Heavy-chain mutations in an antibody Fv against a Microviridae nonstructural protein

The target is a nonstructural protein from Microviridae sp., and the binder is an antibody Fv. The site poses a mixed chemical problem. One helix presents Val25, Gly26 and Met29 beside the charged residues Arg30, Asp34 and Glu35, while the neighbouring strands offer the greasy side chains of Leu3, Val8, Met20, Phe21 and Leu22. A binder must therefore bury hydrophobic surface and answer charges of both signs within a small area. Structures and outcomes alike are computed from predicted models and judged at the binding interface; nothing here is measured, and whether any of these designs really binds is unknown.

Target sequence: MRLEIFSVFDIALGAFGRPMFLNSVGQAMRSFSDEVNRKSDDNNMYRHPEDFALFHCGTWVDDDGSFEVFDRPQRLTNAVDVLVKEN

Starting binder sequence: VH: QVQLQQSGAEVKKPGESLKISCKGSGYPFRIWIIGWVRQMPGKGLEWMGIIDLFDDDIRYSPSFQGQVTISADKSISTAYMQWSSLKASDTAMYYCARVMGNEFEGGIGEESEDFDIWGQGTMVTVSS VL: DIQMTQSPSTLSASVGDRVTITCRASQSISRYLAWYQQKPGKAPKLLIYQASSLQSGVPSRFSGSESGTEFTLTISSLQPDDFATYYCQQAGSYPRTFGQGTKLEIK

The predicted pose of the binder on its target:
């Protein structure tokens, strides 16, 4: 089994959030999109999408417990690019 | 509003081809998974297959493998199901549906592939 | 393929009754079980996902539970709007499979 490793980068703080381990990049993209579009006063990704981006950090492999991480996290998308605009 | 809008009802003869559509709106269509479900008149639901629009992976139920083609055009947010030669036994209601995403939380999760948004259905009638 | 066996096939009940519908998997599917409601002429609607999680917008009178390979949908106090056919669906293995359905008729 392989799990993909992701983190949301907060551009305003200059910091990555807690890592997430998911089955696929597509799963991470969908989960991130849903959270960015969750309309709530306590959700900074909805309120300030220009400050957040989703990164792919590497893979965890259960065969030997190894982490196959990239030299640098790879940007998958910015929050603004998955935000649904309603008029 | 998150929506899946399907093409209109079809009346066809055996041997004809058909391509029905499912257009998504109100969400980032091209990164989601769309599935197809058949319901023959008076019968239950049958899982036909899915297309993952993020990586273009397609999976068919063995019962439908080789019988239909699932495809999509991401530039117009539309998924398709296509028959090359219809049979009378293809008479049914065909639904497209979106696979729900996982809740956003730090940690390990698997996608359940449950259908949270459904199209209105396309009735296909095949009779001579 | 994993077979999903629903019971009963038809259930008659009165408004206000507590009703249960059961779905049994032919092998372990963990908690990956969904419940759908379908009214005549309408598309199915997701009620419960992952055996017991209530979908947003679904009334709290609906609940789900699991014990081994047996899954139960419960309506705590039946309302007129609950007249429908109910389907379970497993997502523990490919292909995904539906139960045959339970038609809930209001007396």

Binder residues carry the prefix H: (heavy chain) or L: (light chain) and are numbered sequentially along each chain, not by an antibody scheme. In the starting model the listed contacts all come from the heavy chain. H:Asp52 and H:Glu111 form salt bridges with target Arg30, H:Phe54 packs against Val25, Gly26 and Met29, and H:Phe104 fills a pocket lined by Val8, Met20, Phe32 and Met45. The template is the best design so far; a variant replaces it only when predicted to be better.

The first variant carries H:V99E, in CDR-H3. H:Val99 has no steady contact with the target. H:V99E on the target: probable impairment, and a large one. The model settles on no reliable placement for H:Glu99, so no new contacts can be read. Since the valine does not touch the target, the harm is probably indirect, perhaps because a charge replaces a greasy side chain that helps the loop hold its shape.

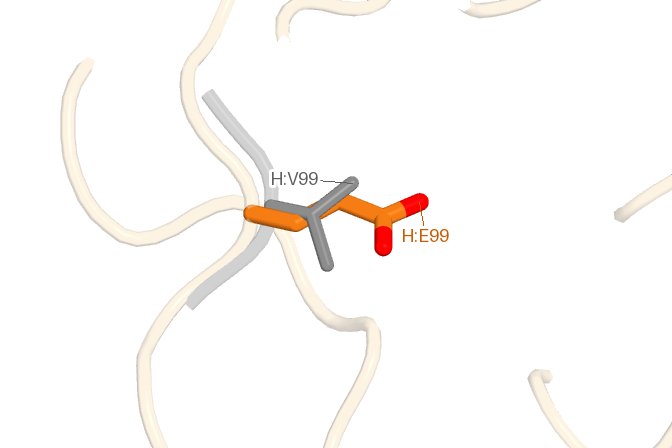
Close-up of H:V99E, with the old side chain in gray, the new one in orange and target residues in blue where present; none lies close enough to be drawn. The close-ups each come from a single predicted structure, whose polar contacts are dashed; only those that persist from model to model count as bonds in the text.

The next variant carries H:P28R, in CDR-H1, where H:Pro28 packs against target Val82. Note re H:P28R: it is predicted to weaken affinity for the target severely. H:Arg28 has no dependable position in the model. A long, charged side chain is likely a poor partner for the hydrophobic Val82.

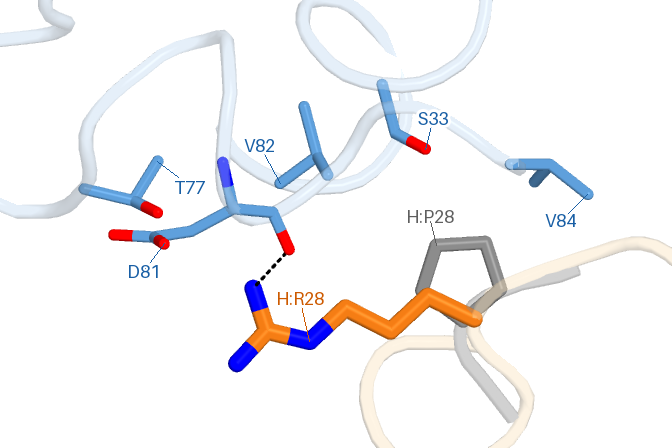
Close-up of H:P28R with target residues Ser33, Val82 and Val84 among those drawn.

H:E110Q lies in CDR-H3, where H:Glu110 makes only light contact with target Asn23 and Gln27. With H:E110Q in place, the target is expected to be engaged worse than by the template. The placement of H:Gln110 is uncertain. The mutation removes a negative charge at nearly constant size, so the charge may matter, but the light contacts do not show how.

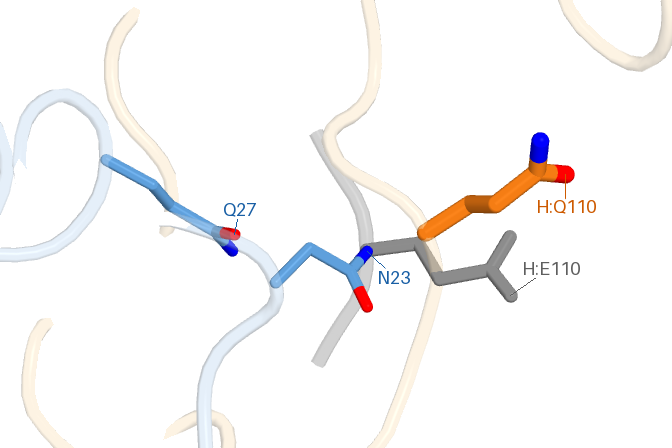
Close-up of H:E110Q with target residues Asn23 and Gln27.

H:N102P is also in CDR-H3, where H:Asn102 packs against target Gln27. In terms of binding the target, H:N102P presumably makes the binder superior to the template, and it is carried forward. H:Pro102 keeps Gln27 and adds packing on Leu22 and Ser31, with a hydrogen bond from its own backbone to Ser31. Two contacts elsewhere disappear: H:Phe104 with Ser31, and the backbone hydrogen bond of H:Gly109 to Gln27. A compact, nonpolar side chain probably suits the surface near Leu22 better than a polar amide.

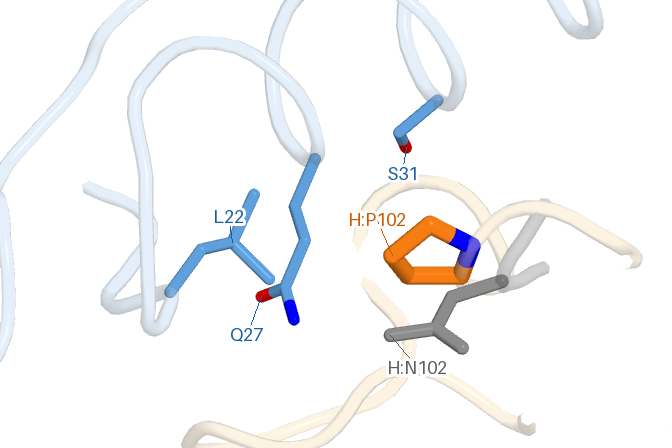
Close-up of H:N102P with target residues Leu22, Gln27 and Ser31.

The template now contains H:Pro102. H:I33W changes a CDR-H1 residue, H:Ile33, that packs against target Arg30. H:I33W on the target: probable impairment. H:Trp33 finds no trustworthy pose. Its much larger ring system may simply be too bulky for the space that isoleucine occupies.

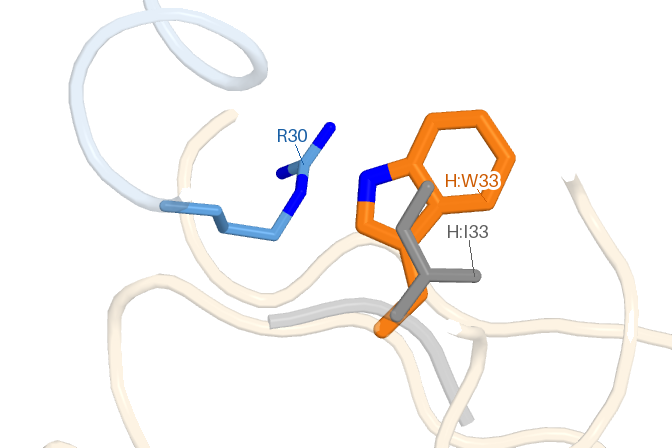
Close-up of H:I33W with target residue Arg30.

H:E105D/I108T pairs two CDR-H3 mutations. H:Glu105 lightly touches target Met20, and H:Ile108 lightly touches Leu3 and Phe21. Note re H:E105D/I108T: it is predicted to leave affinity for the target about as it is, so the template stays. H:Asp105 has no steady target contact, whereas H:Thr108 packs against Phe21. The gain at one position may offset the loss at the other, though the pair does not separate them.

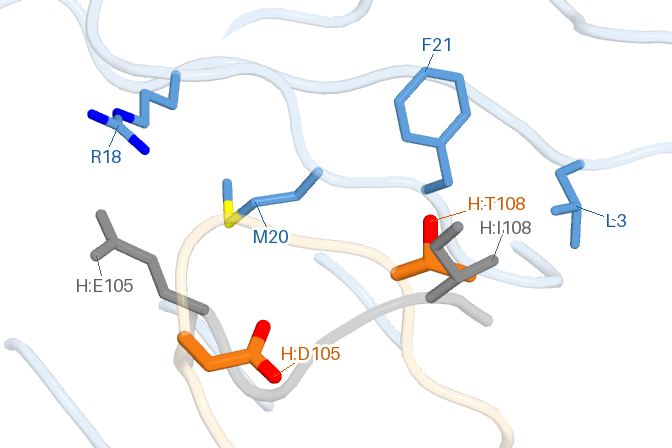
Close-up of H:E105D/I108T with target residues Leu3, Arg18, Met20 and Phe21.

H:G107D/G109R places two charged side chains in the same loop. H:Gly107 lightly touches target Phe21, and H:Gly109 shares a backbone-to-backbone hydrogen bond with Phe21. With H:G107D/G109R in place, the target is expected to be engaged about as well as by the template. H:Asp107 makes no steady contact and H:Arg109 only grazes Asn23. H:Pro102 also loses its contacts with Leu22 and Ser31. These losses would suggest a penalty, and the contacts do not explain why none is predicted.

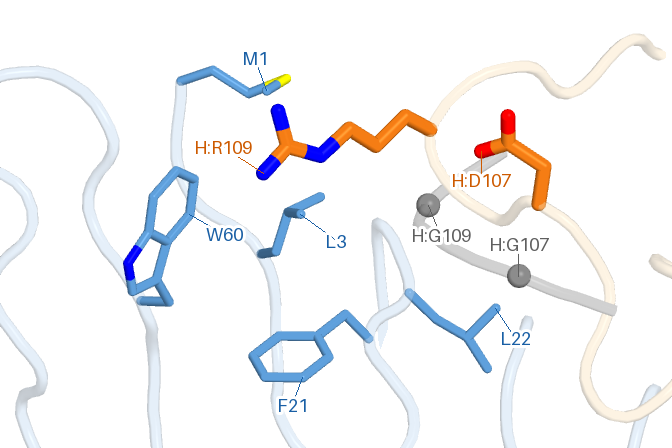
Close-up of H:G107D/G109R with target residues Leu3, Phe21 and Leu22 among those drawn.

H:P102V/G107S revisits the proline, which packs against target Leu22, Gln27 and Ser31 and holds Ser31 through its backbone, together with H:Gly107, which lightly touches Phe21. In terms of binding the target, H:P102V/G107S presumably makes the binder roughly on par with the template, which is retained. H:Val102 keeps the packing on Gln27 and the backbone hydrogen bond to Ser31, while H:Ser107 lightly meets Leu22. Valine, also compact and nonpolar, may be a fair substitute for proline here.

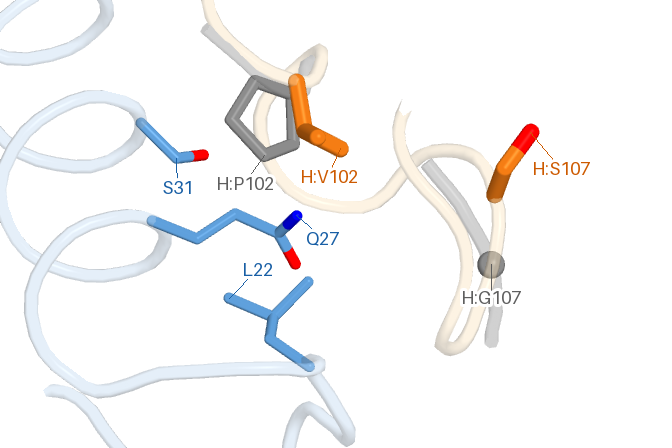
Close-up of H:P102V/G107S with target residues Leu22, Gln27 and Ser31.

H:D52Q/E105D joins a CDR-H2 mutation to one in CDR-H3. H:Asp52 forms a salt bridge with target Arg30, and H:Glu105 lightly touches Met20. H:D52Q/E105D on the target: probable impairment. H:Gln52 has only slight contact with Arg30, H:Asp105 has no steady contact, and H:Pro102 loses Leu22 and its hydrogen bond to Ser31. Loss of the negative charge facing Arg30 is the likeliest cause, although H:D52Q is not tested alone.

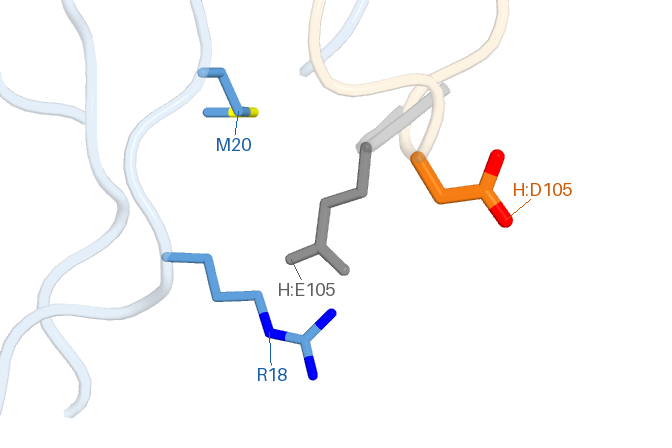
Close-up of the H:E105D mutation in this pair, with target residues Arg18 and Met20.

H:Y27R is in CDR-H1, where H:Tyr27 lightly touches target Val84. Note re H:Y27R: it is predicted to weaken affinity for the target greatly. H:Arg27 cannot be placed with confidence. So slight a contact does not account for so large an effect; the aromatic ring may instead support the loop.

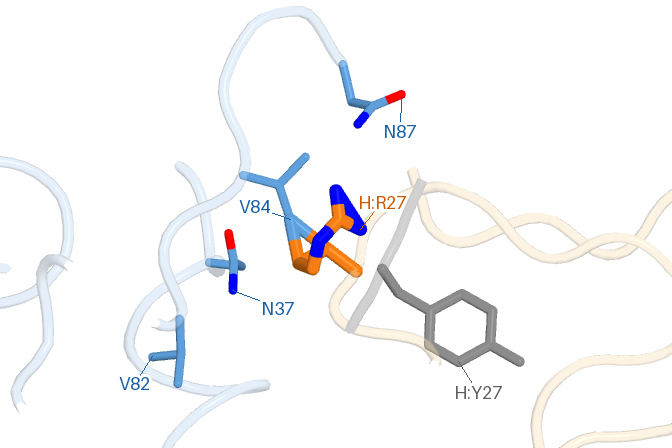
Close-up of H:Y27R with target residues Asn37, Val82, Val84 and Asn87.

H:Y27M tests an uncharged side chain at the same position, again replacing the tyrosine that brushes target Val84. With H:Y27M in place, the target is expected to be engaged far worse than by the template. H:Met27 also lacks a credible pose. Arginine and methionine differ in charge but both lack an aromatic ring, which fits a need for that ring without proving it.

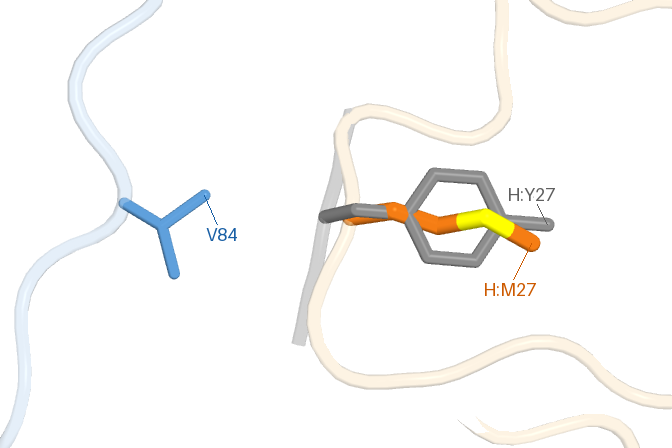
Close-up of H:Y27M with target residue Val84.

H:R98H is at the start of CDR-H3, where H:Arg98 lightly touches target Asp34. In terms of binding the target, H:R98H presumably makes the binder far inferior to the template. The model gives no firm position for H:His98. Histidine is shorter and mostly uncharged at neutral pH, so it probably replaces arginine poorly near an acidic residue.

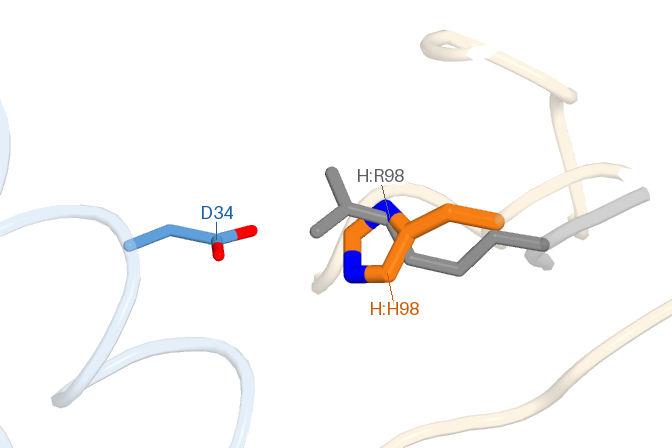
Close-up of H:R98H with target residue Asp34.

H:I33W/G109F combines tryptophan at position 33, where H:Ile33 packs against target Arg30, with phenylalanine at position 109, where H:Gly109 shares a backbone-to-backbone hydrogen bond with Phe21. H:I33W/G109F on the target: probable impairment, and a large one. Neither new side chain is placed reliably. H:I33W alone is already predicted to be harmful, so added bulk there probably contributes; the share due to H:G109F remains unknown.

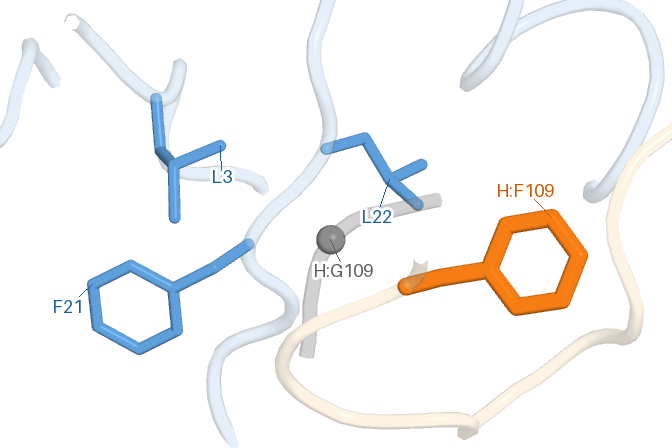
Close-up of the H:G109F mutation in this pair, with target residues Leu3, Phe21 and Leu22.

H:R98T returns to the arginine that lightly touches target Asp34. Note re H:R98T: it is predicted to weaken affinity for the target severely. H:Thr98 has no settled pose. Like histidine, threonine lacks arginine's length and full positive charge, and either loss could be responsible.

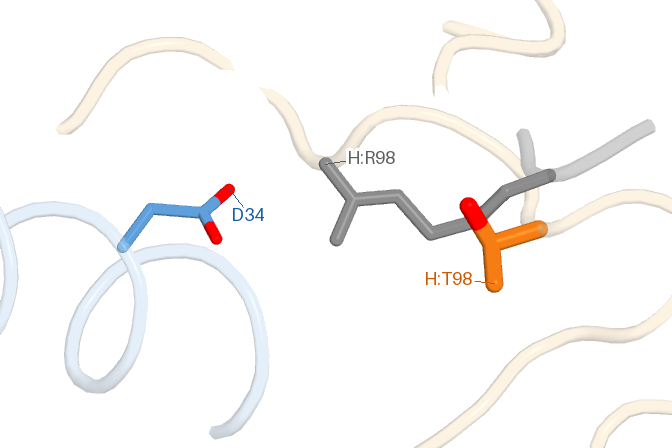
Close-up of H:R98T with target residue Asp34.

H:W32Y is in CDR-H1, where H:Trp32 packs against target Arg30 and Asp34. With H:W32Y in place, the target is expected to be engaged far better than by the template, and the mutation is carried forward. H:Tyr32 packs against Arg30, Ser33 and Asp34, and its side chain hydrogen-bonds to Ser33, to Asp34 and to the backbone of Asp34. Elsewhere, H:Arg98 gains a salt bridge with Asp34, H:Gly101 a backbone hydrogen bond to Asp34, and H:Ile108 packing on Leu3, while H:Ile31 no longer packs against Arg30. The tyrosine hydroxyl probably suits this polar patch better than the larger, greasier indole.

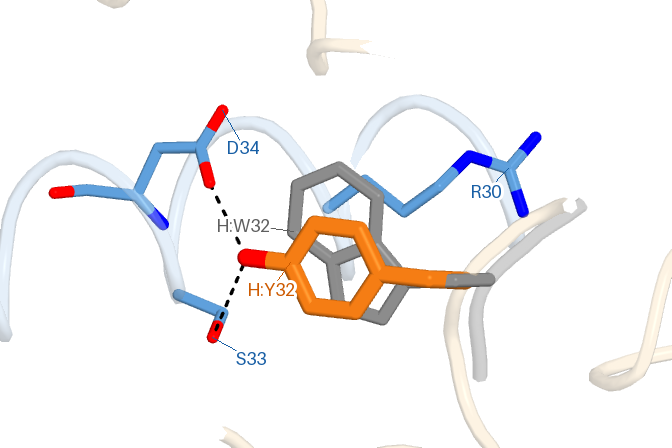
Close-up of H:W32Y with target residues Arg30, Ser33 and Asp34.

H:I31Y/G101A starts from the template with H:Pro102 and H:Tyr32. H:Ile31 packs against target Met29 and hydrogen-bonds to Arg30 through its backbone; H:Gly101 hydrogen-bonds to Asp34 through its backbone. In terms of binding the target, H:I31Y/G101A presumably makes the binder superior to the template, and both mutations are kept. H:Tyr31 retains both contacts and also packs against Val82, while H:Ala101 packs against Arg30. H:Tyr32 gains a side-chain hydrogen bond to the backbone of Arg30 but loses the one to Ser33, and H:Arg98 loses its salt bridge with Asp34. The larger aromatic surface at position 31 may help, but the two mutations are not separated.

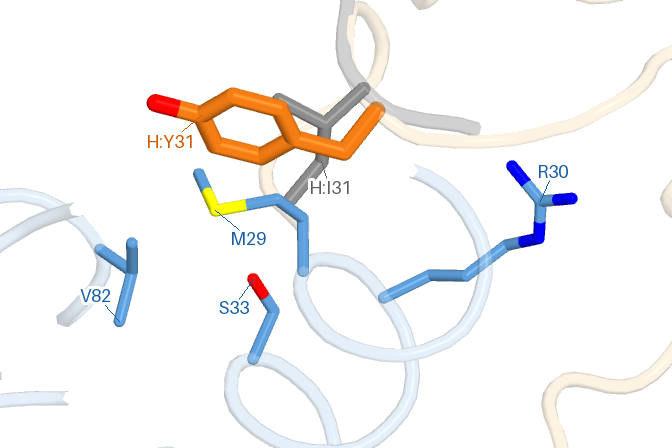
Close-up of the H:I31Y mutation in this pair, with target residues Met29, Arg30, Ser33 and Val82.

This last variant is the overall best. It carries H:N102P, H:W32Y, H:I31Y and H:G101A, and is predicted to be far better than the starting design, with a confidently modelled interface.

Final binder sequence: VH: QVQLQQSGAEVKKPGESLKISCKGSGYPFRYYIIGWVRQMPGKGLEWMGIIDLFDDDIRYSPSFQGQVTISADKSISTAYMQWSSLKASDTAMYYCARVMAPEFEGGIGEESEDFDIWGQGTMVTVSS VL: DIQMTQSPSTLSASVGDRVTITCRASQSISRYLAWYQQKPGKAPKLLIYQASSLQSGVPSRFSGSESGTEFTLTISSLQPDDFATYYCQQAGSYPRTFGQGTKLEIK

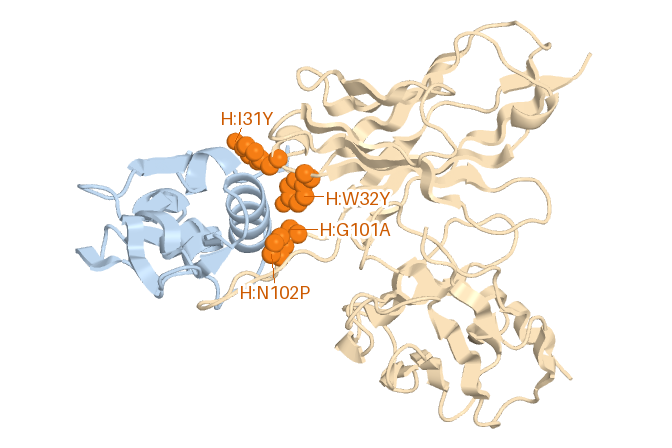
The whole final complex, with the target in pale blue, the binder in pale orange and the side chains that differ from the start as orange spheres.

Taken together, the predictions favor a heavy-chain interface centred on target Arg30 and Asp34. Arg30 wants negative charge: H:Asp52 and H:Glu111 both pair with it in the final model, and the variant that loses the charge at position 52 is predicted to be worse, though a second mutation accompanies it. Near Asp34, position 32 favors tyrosine, which combines an aromatic ring with a hydroxyl, over tryptophan. H:Arg98 is best left alone, since both replacements are predicted to be very damaging, even though its salt bridge with Asp34 is absent from the final model.

The greasy parts of the site call for matching side chains. H:Phe54 covers Val25, Gly26 and Met29, and H:Phe104 fills the pocket around Val8, Met20, Phe32 and Met45; neither is varied, so their importance is inferred from contacts alone. Position 102 favors proline over asparagine, with valine perhaps acceptable. Position 31 may favor tyrosine for Met29 and Val82, subject to the doubt left by H:G101A. Position 28 favors proline over arginine beside Val82.

The changes to avoid are tryptophan at position 33, loss of the tyrosine at 27, glutamate at 99 and, less severely, loss of the negative charge at 110. Positions 99 and 27 have little or no direct contact with the target, a reminder that residues behind an interface may matter as much as those within it. Positions 105, 107, 108 and 109 seem more tolerant in some combinations, but none is tested alone, so that freedom should be used with care.